# Substitutions in a minibinder against the tail assembly chaperone

The target was the tail assembly chaperone: MATTVYTTEEIQLQDDSKVTLRPLTIKGLRKFMTVMEGFAKAENDEEGFEVLLTAAALCVSKQRPDFYDAEAGKATEAFEDAADMPTIYKILDVCGGVKLNDPNLLAMAAEALGKN

The starting binder was: HLSKLQIQKGALAAFEFAKENAGKPMSEKEFKRLLRKRVEATFKEMNLGEAGFQEFERWLEQYLQ

All structures and binding effects here were computed rather than measured, and experiments might show otherwise.

## Trial 1: Ser3 to Thr and Leu60 to Tyr

Binder Ser3, in a loop, became Thr, and Leu60, in helix 3, became Tyr. Their contacts were unknown because the starting design could not be placed reliably on the target. As a result of these substitutions, predicted affinity decreased. Placement remained uncertain, so no contacts explained the loss.

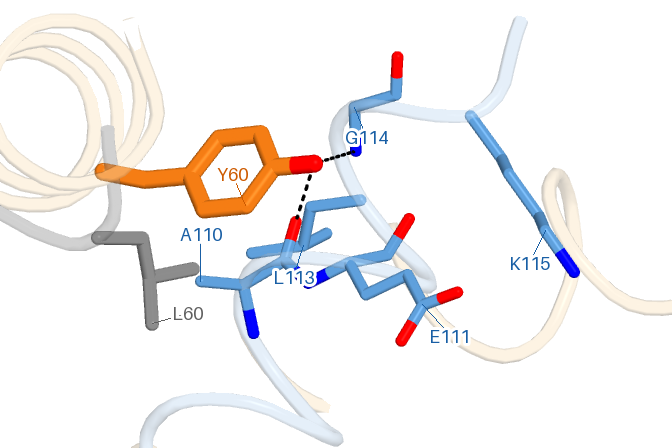
Leu60 to Tyr near target Ala110, Glu111 and Leu113, with the old binder laid onto the new pose, the old side chain gray, the new one orange and target residues blue. Here and below, any dashes link polar atoms that lie close in one sampled model; some don't hold up in repeat predictions, and the text doesn't count them.

## Trial 2: Ala14 to Ser and Arg36 to His

Binder Ala14 in helix 1 became Ser, and Arg36 in helix 2 became His, both without known partners. When this pair was tried, modelled binding dropped. No dependable structure emerged to show why, and the starting design was retained.

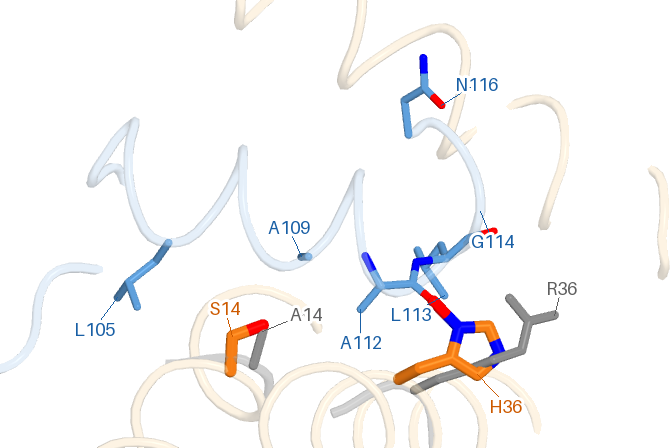
Ala14 to Ser and Arg36 to His, with target Leu105, Ala109, Ala112 and Leu113.

## Trial 3: Ser3 to Lys and Lys19 to Gln

Ser3 to Lys added a positive charge to the binder's opening loop, while Lys19 to Gln removed one from helix 1. The model expected binding to fall. With the binder's position still unresolved, the cause was unclear.

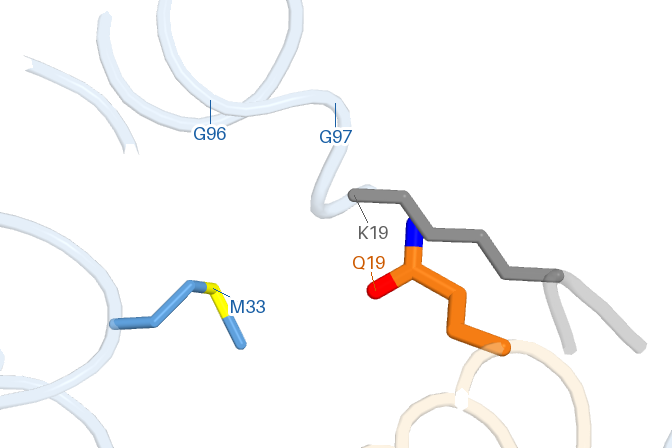
Lys19 to Gln, with target Met33, Gly96 and Gly97.

## Trial 4: Phe15 to Ser

Binder Phe15, in helix 1, exchanged its aromatic ring for serine's small hydroxyl. In the prediction, the variant looked neither better nor worse than the starting design. It still lacked a well-defined binding mode and was not kept.

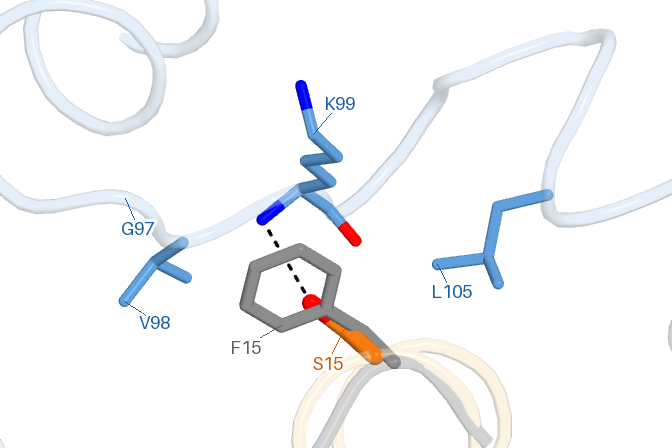
Phe15 to Ser, with target Gly97, Val98, Lys99 and Leu105.

## Trial 5: Phe15 to Ser and Glu57 to Val

Phe15 to Ser was now combined with Glu57 to Val, in the binder's helix 3. As a result, predicted affinity increased greatly, and this became the best design so far.

The binder took up a well-defined position, with Ser15 against target Lys99 and Leu105, and Val57 against target Leu113. Since Ser15 alone had made little difference, Val57 appeared decisive, probably because a nonpolar side chain suited that leucine better than a carboxylate did. Whether Ser15 was also needed was not tested.

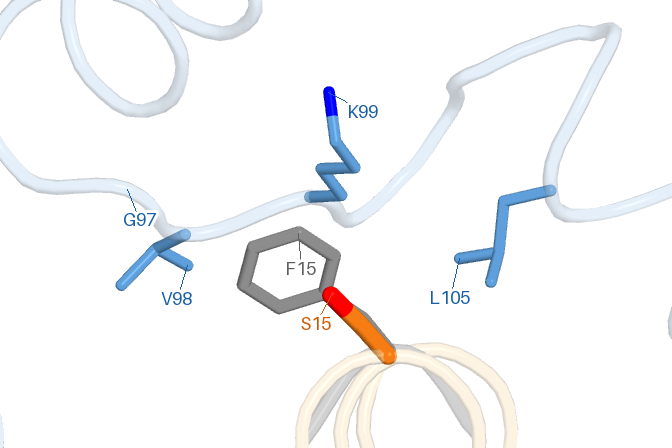
Phe15 to Ser in the double variant, with target Gly97, Val98, Lys99 and Leu105.

## Trial 6: Ser15 to Leu and Lys19 to Gln

Binder Ser15, which touched target Lys99 and Leu105, became Leu. Lys19, which hydrogen-bonded to the backbone of target Gly97, became Gln. With this pair, modelled binding dropped sharply, and the binder could no longer be placed reliably. Crowding at position 15 or loss of lysine's reach could have been responsible.

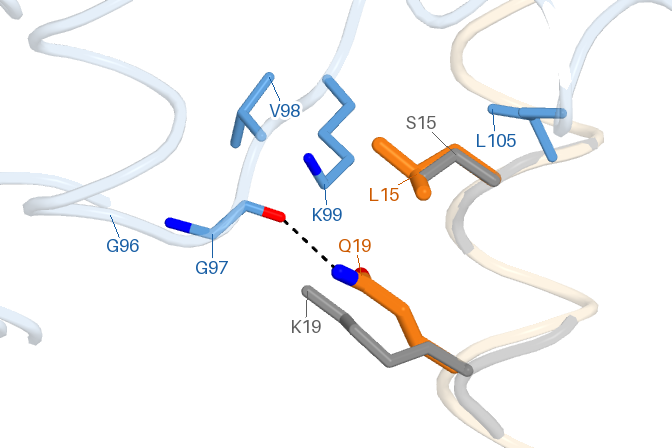
Ser15 to Leu and Lys19 to Gln, with target Gly97, Lys99 and Leu105.

## Trial 7: Gln8 to Tyr and Leu35 to Ile

Binder Gln8 in helix 1, which lay against target Phe39 and hydrogen-bonded to Tyr89, became Tyr. Binder Leu35 in helix 2, which touched target Met108 and Leu113, became Ile. The model expected binding to fall steeply and gave no trustworthy complex. Tyrosine may have been too bulky to replace the amide, although isoleucine's different branching could also have mattered.

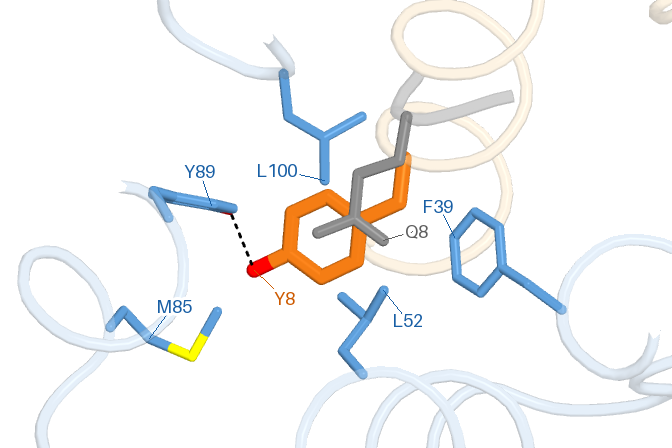
Gln8 to Tyr, with target Phe39, Leu52, Tyr89 and Leu100.

## Trial 8: Ala11 to Ile

Binder Ala11, in helix 1, rested on target Leu100 and was replaced by Ile. In the model, this variant looked like a far better binder than the best design so far, and it was carried forward.

Ile11 reached both Leu100 and Leu106 of the target. The larger hydrophobic side chain probably filled space that alanine had left empty, outweighing the lost contacts of binder Trp59 with target Leu106 and binder Tyr63 with target Pro103.

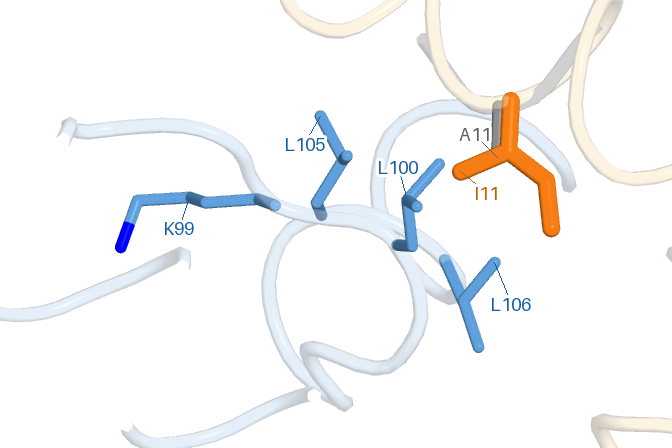
Ala11 to Ile, with target Leu100, Leu105 and Leu106.

## Trial 9: Ala14 to Leu and Leu60 to Glu

Binder Ala14, which grazed target Leu105 and Ala109, became Leu, while Leu60, which covered target Ala109 and Ala110, became Glu. As a result, predicted affinity decreased greatly. Leu14 engaged its partners more fully, but Glu60 put a charge against the two alanines. The cost of stripping water from that carboxylate was a plausible cause, though Leu14 may also have been too large.

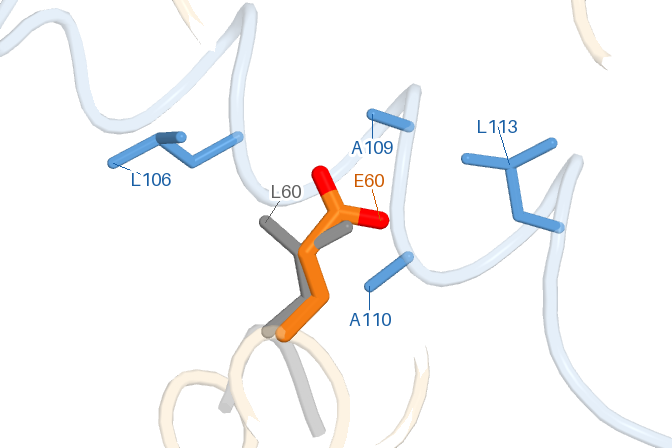
Leu60 to Glu, with target Leu106, Ala109, Ala110 and Leu113.

## Trial 10: Leu12 to Phe

Binder Leu12, in helix 1, touched target Phe39. When Phe was tried in its place, modelled binding held steady, so Leu12 stayed. The ring reached target Met36, Val98 and Leu100 as well as Phe39. These added contacts brought no clear benefit, suggesting that leucine already supplied enough hydrophobic surface.

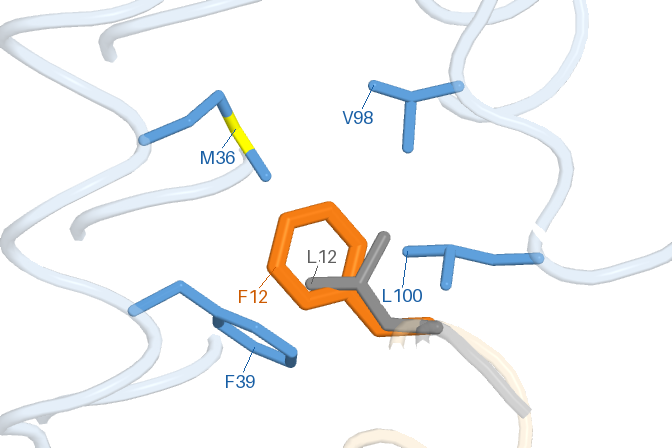
Leu12 to Phe, with target Met36, Phe39, Val98 and Leu100.

## Trial 11: Ser15 to Trp

Binder Ser15, now touching only target Leu105, became Trp. For this substitution, the model expected binding to fall. Trp15 spread over target Gly97, Val98, Lys99 and Leu105 and hydrogen-bonded to the Gly97 backbone, while binder Lys19 lost its own bond there. The large ring seemed to displace a useful interaction.

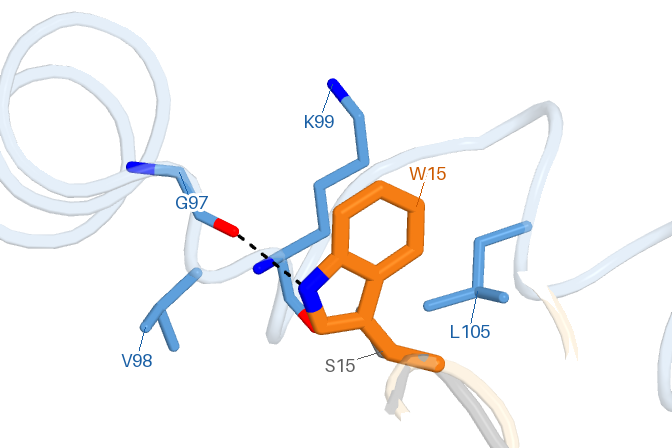
Ser15 to Trp, with target Gly97, Val98, Lys99 and Leu105.

## Trial 12: Ile11 to Gln and Leu35 to Ile

Binder Ile11, against target Leu100 and Leu106, became Gln, and Leu35, against target Met108 and Leu113, became Ile. The variant looked like a far worse predicted binder than the best design so far. Gln11 kept only Leu106, Ile35 merely brushed the target, and binder Gln8 lost its bond to target Tyr89. Hydrophobic packing probably suffered at both substituted sites.

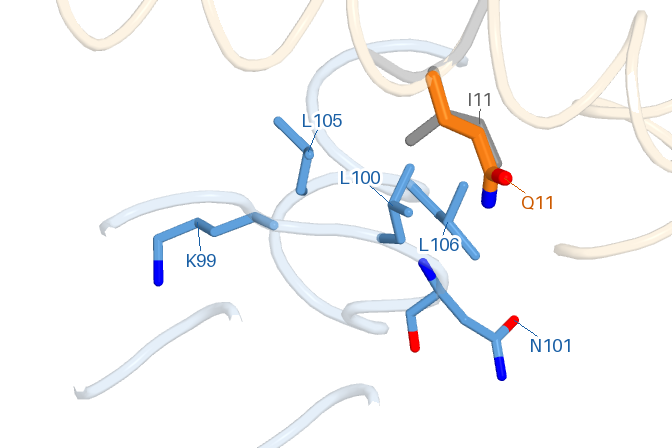
Ile11 to Gln, with target Leu100, Asn101, Leu105 and Leu106.

## Trial 13: Leu5 to His

Binder Leu5, in helix 1, nestled against target Phe39 and the stretch from Ala42 to Asp45, its backbone hydrogen-bonded to Asp45. As a result of its substitution by His, predicted affinity decreased. His5 added a hydrogen bond to the target Ala42 backbone but lost Glu43, and binder Ser3 gained one to target Asp45. The new bonds apparently did not make up for leucine's nonpolar fit.

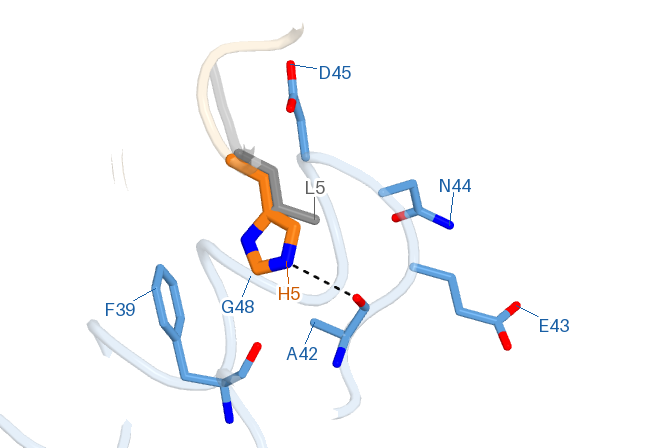
Leu5 to His, with target Phe39, Ala42, Glu43 and Asp45.

## Trial 14: Lys4 to Glu and Lys32 to Trp

Binder Lys4 in helix 1, which lightly touched target Asp45 and Tyr89, became Glu. Lys32 in helix 2, resting on target Ala112, became Trp. When both were tried, modelled binding dropped sharply. Trp32 kept the same partner, whereas Glu4 brought a negative charge close to target Asp45. Repulsion was the likelier explanation, though the substitutions were not tested separately.

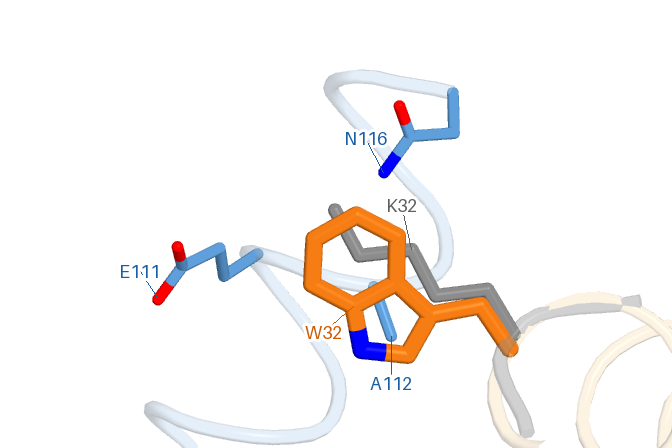
Lys32 to Trp, with target Glu111, Ala112 and Asn116.

## Trial 15: Leu5 to Lys and Leu64 to Trp

Binder Leu5, beside target Phe39, became Lys. Leu64, which touched target Ala107 and Ala110 from the binder's C-terminal loop, became Trp. The model expected binding to fall a long way and could not settle on a pose. A charge beside Phe39 or a rigid, bulky ring at position 64 might have disrupted the fit.

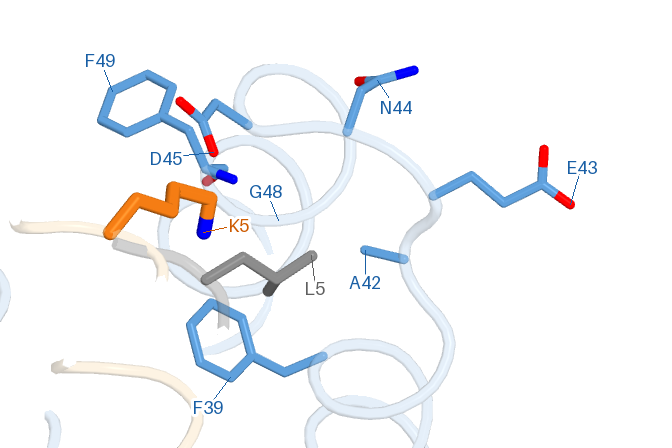
Leu5 to Lys, with target Phe39, Ala42, Glu43 and Asp45.

## Trial 16: Leu5 to Tyr and Lys19 to Ser

Binder Leu5, against target Phe39 and the adjoining loop, became Tyr, and Lys19, bonded to target Gly97, became Ser. In the prediction, this looked like a much poorer binder than the best design so far. Tyr5 hydrogen-bonded to the target Ala42 backbone, but binder Lys9 lost its bond there and its packing against target Ala40. Ser19 made no lasting contact, probably being too short, so either substitution could have contributed.

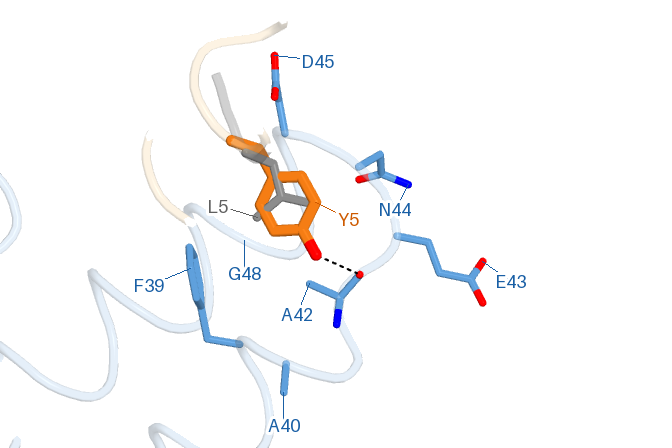
Leu5 to Tyr, with target Phe39, Ala40, Ala42 and Asp45.

## Trial 17: Val57 to Lys

Binder Val57, against target Leu113, became Lys. After this substitution, predicted affinity held, and Val57 was retained. Lys57 still lay against Leu113 and also hydrogen-bonded to its backbone. Lysine's long hydrocarbon stem probably stood in for valine in a way that the original, shorter glutamate could not.

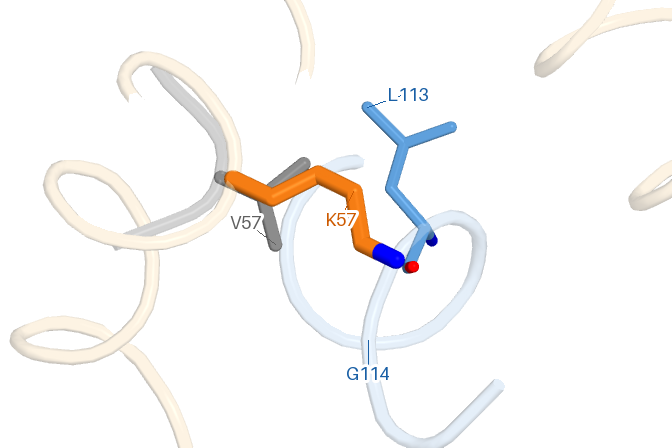
Val57 to Lys, with target Leu113 and Gly114.

## Trial 18: Lys9 to Thr and Phe53 to Tyr

Binder Lys9 in helix 1 touched target Phe39 and Ala40 and hydrogen-bonded to the Ala40 and Ala42 backbones. Binder Phe53 in helix 3 leaned on target Leu113. When Thr9 and Tyr53 were tried together, modelled binding dropped steeply. Thr9 only grazed Phe39, and Tyr53 scarcely reached Leu113. The missing hydrogen bonds and looser packing were both plausible causes.

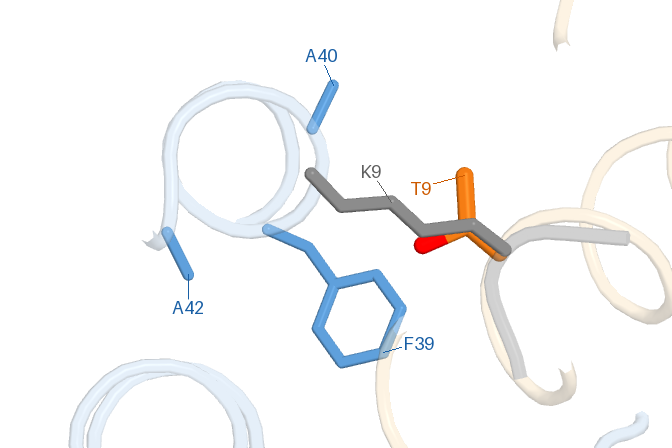
Lys9 to Thr, with target Phe39, Ala40 and Ala42.

## Trial 19: Ala14 to Val and Leu64 to Arg

Binder Ala14, in slight contact with target Leu105 and Ala109, became Val, and Leu64, against target Ala107 and Ala110, became Arg. For this pair, the model expected binding to rise, and both were kept.

Val14 packed more fully against the same partners. Arg64 still touched target Ala110, hydrogen-bonded to the Ala110 and Lys115 backbones, and formed a salt bridge with Glu111. The gain could have come from the modest added bulk, the new polar interactions or both.

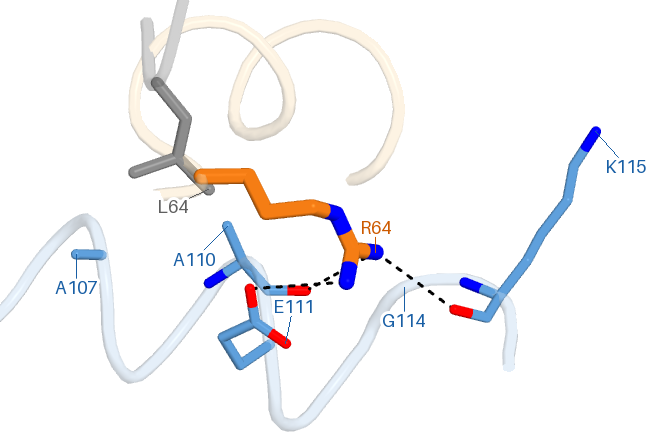
Leu64 to Arg, with target Ala107, Ala110, Glu111 and Lys115.

## What the target wanted from a binder

The best design overall was: HLSKLQIQKGILAVSEFAKENAGKPMSEKEFKRLLRKRVEATFKEMNLGEAGFQEFVRWLEQYRQ

It carried Ala11 to Ile, Ala14 to Val, Phe15 to Ser, Glu57 to Val and Leu64 to Arg, and was predicted to bind far better than the start.

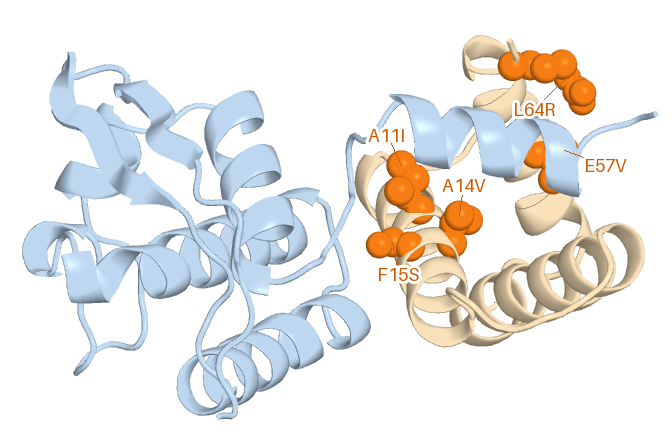
The whole final complex, with the target pale blue, the binder pale orange and the side chains that differ from the start as orange spheres.

The predictions favored hydrophobic side chains against the target's leucines, most clearly binder Ile11 against Leu100 and Leu106, and Val57 against Leu113, where Lys also served. Beside target Phe39, they favored Leu at binder position 5 and accepted Leu or Phe at 12. Paired substitutions gave less direct support to binder Val14, Leu35 and Leu60 along the target helix from Leu105 to Leu113.

Around this core, the favored design used polar side chains: binder Gln8 to target Tyr89, Arg64 to target Glu111, and Lys9, Lys19 and a small Ser15 to the target backbone. The predictions disfavored Glu57, His5 and Trp15 in the binder. With the caution due to paired substitutions, they also argued against an acid near target Asp45, polar or charged residues at binder positions 11 and 60, and shortening either hydrogen-bonding lysine.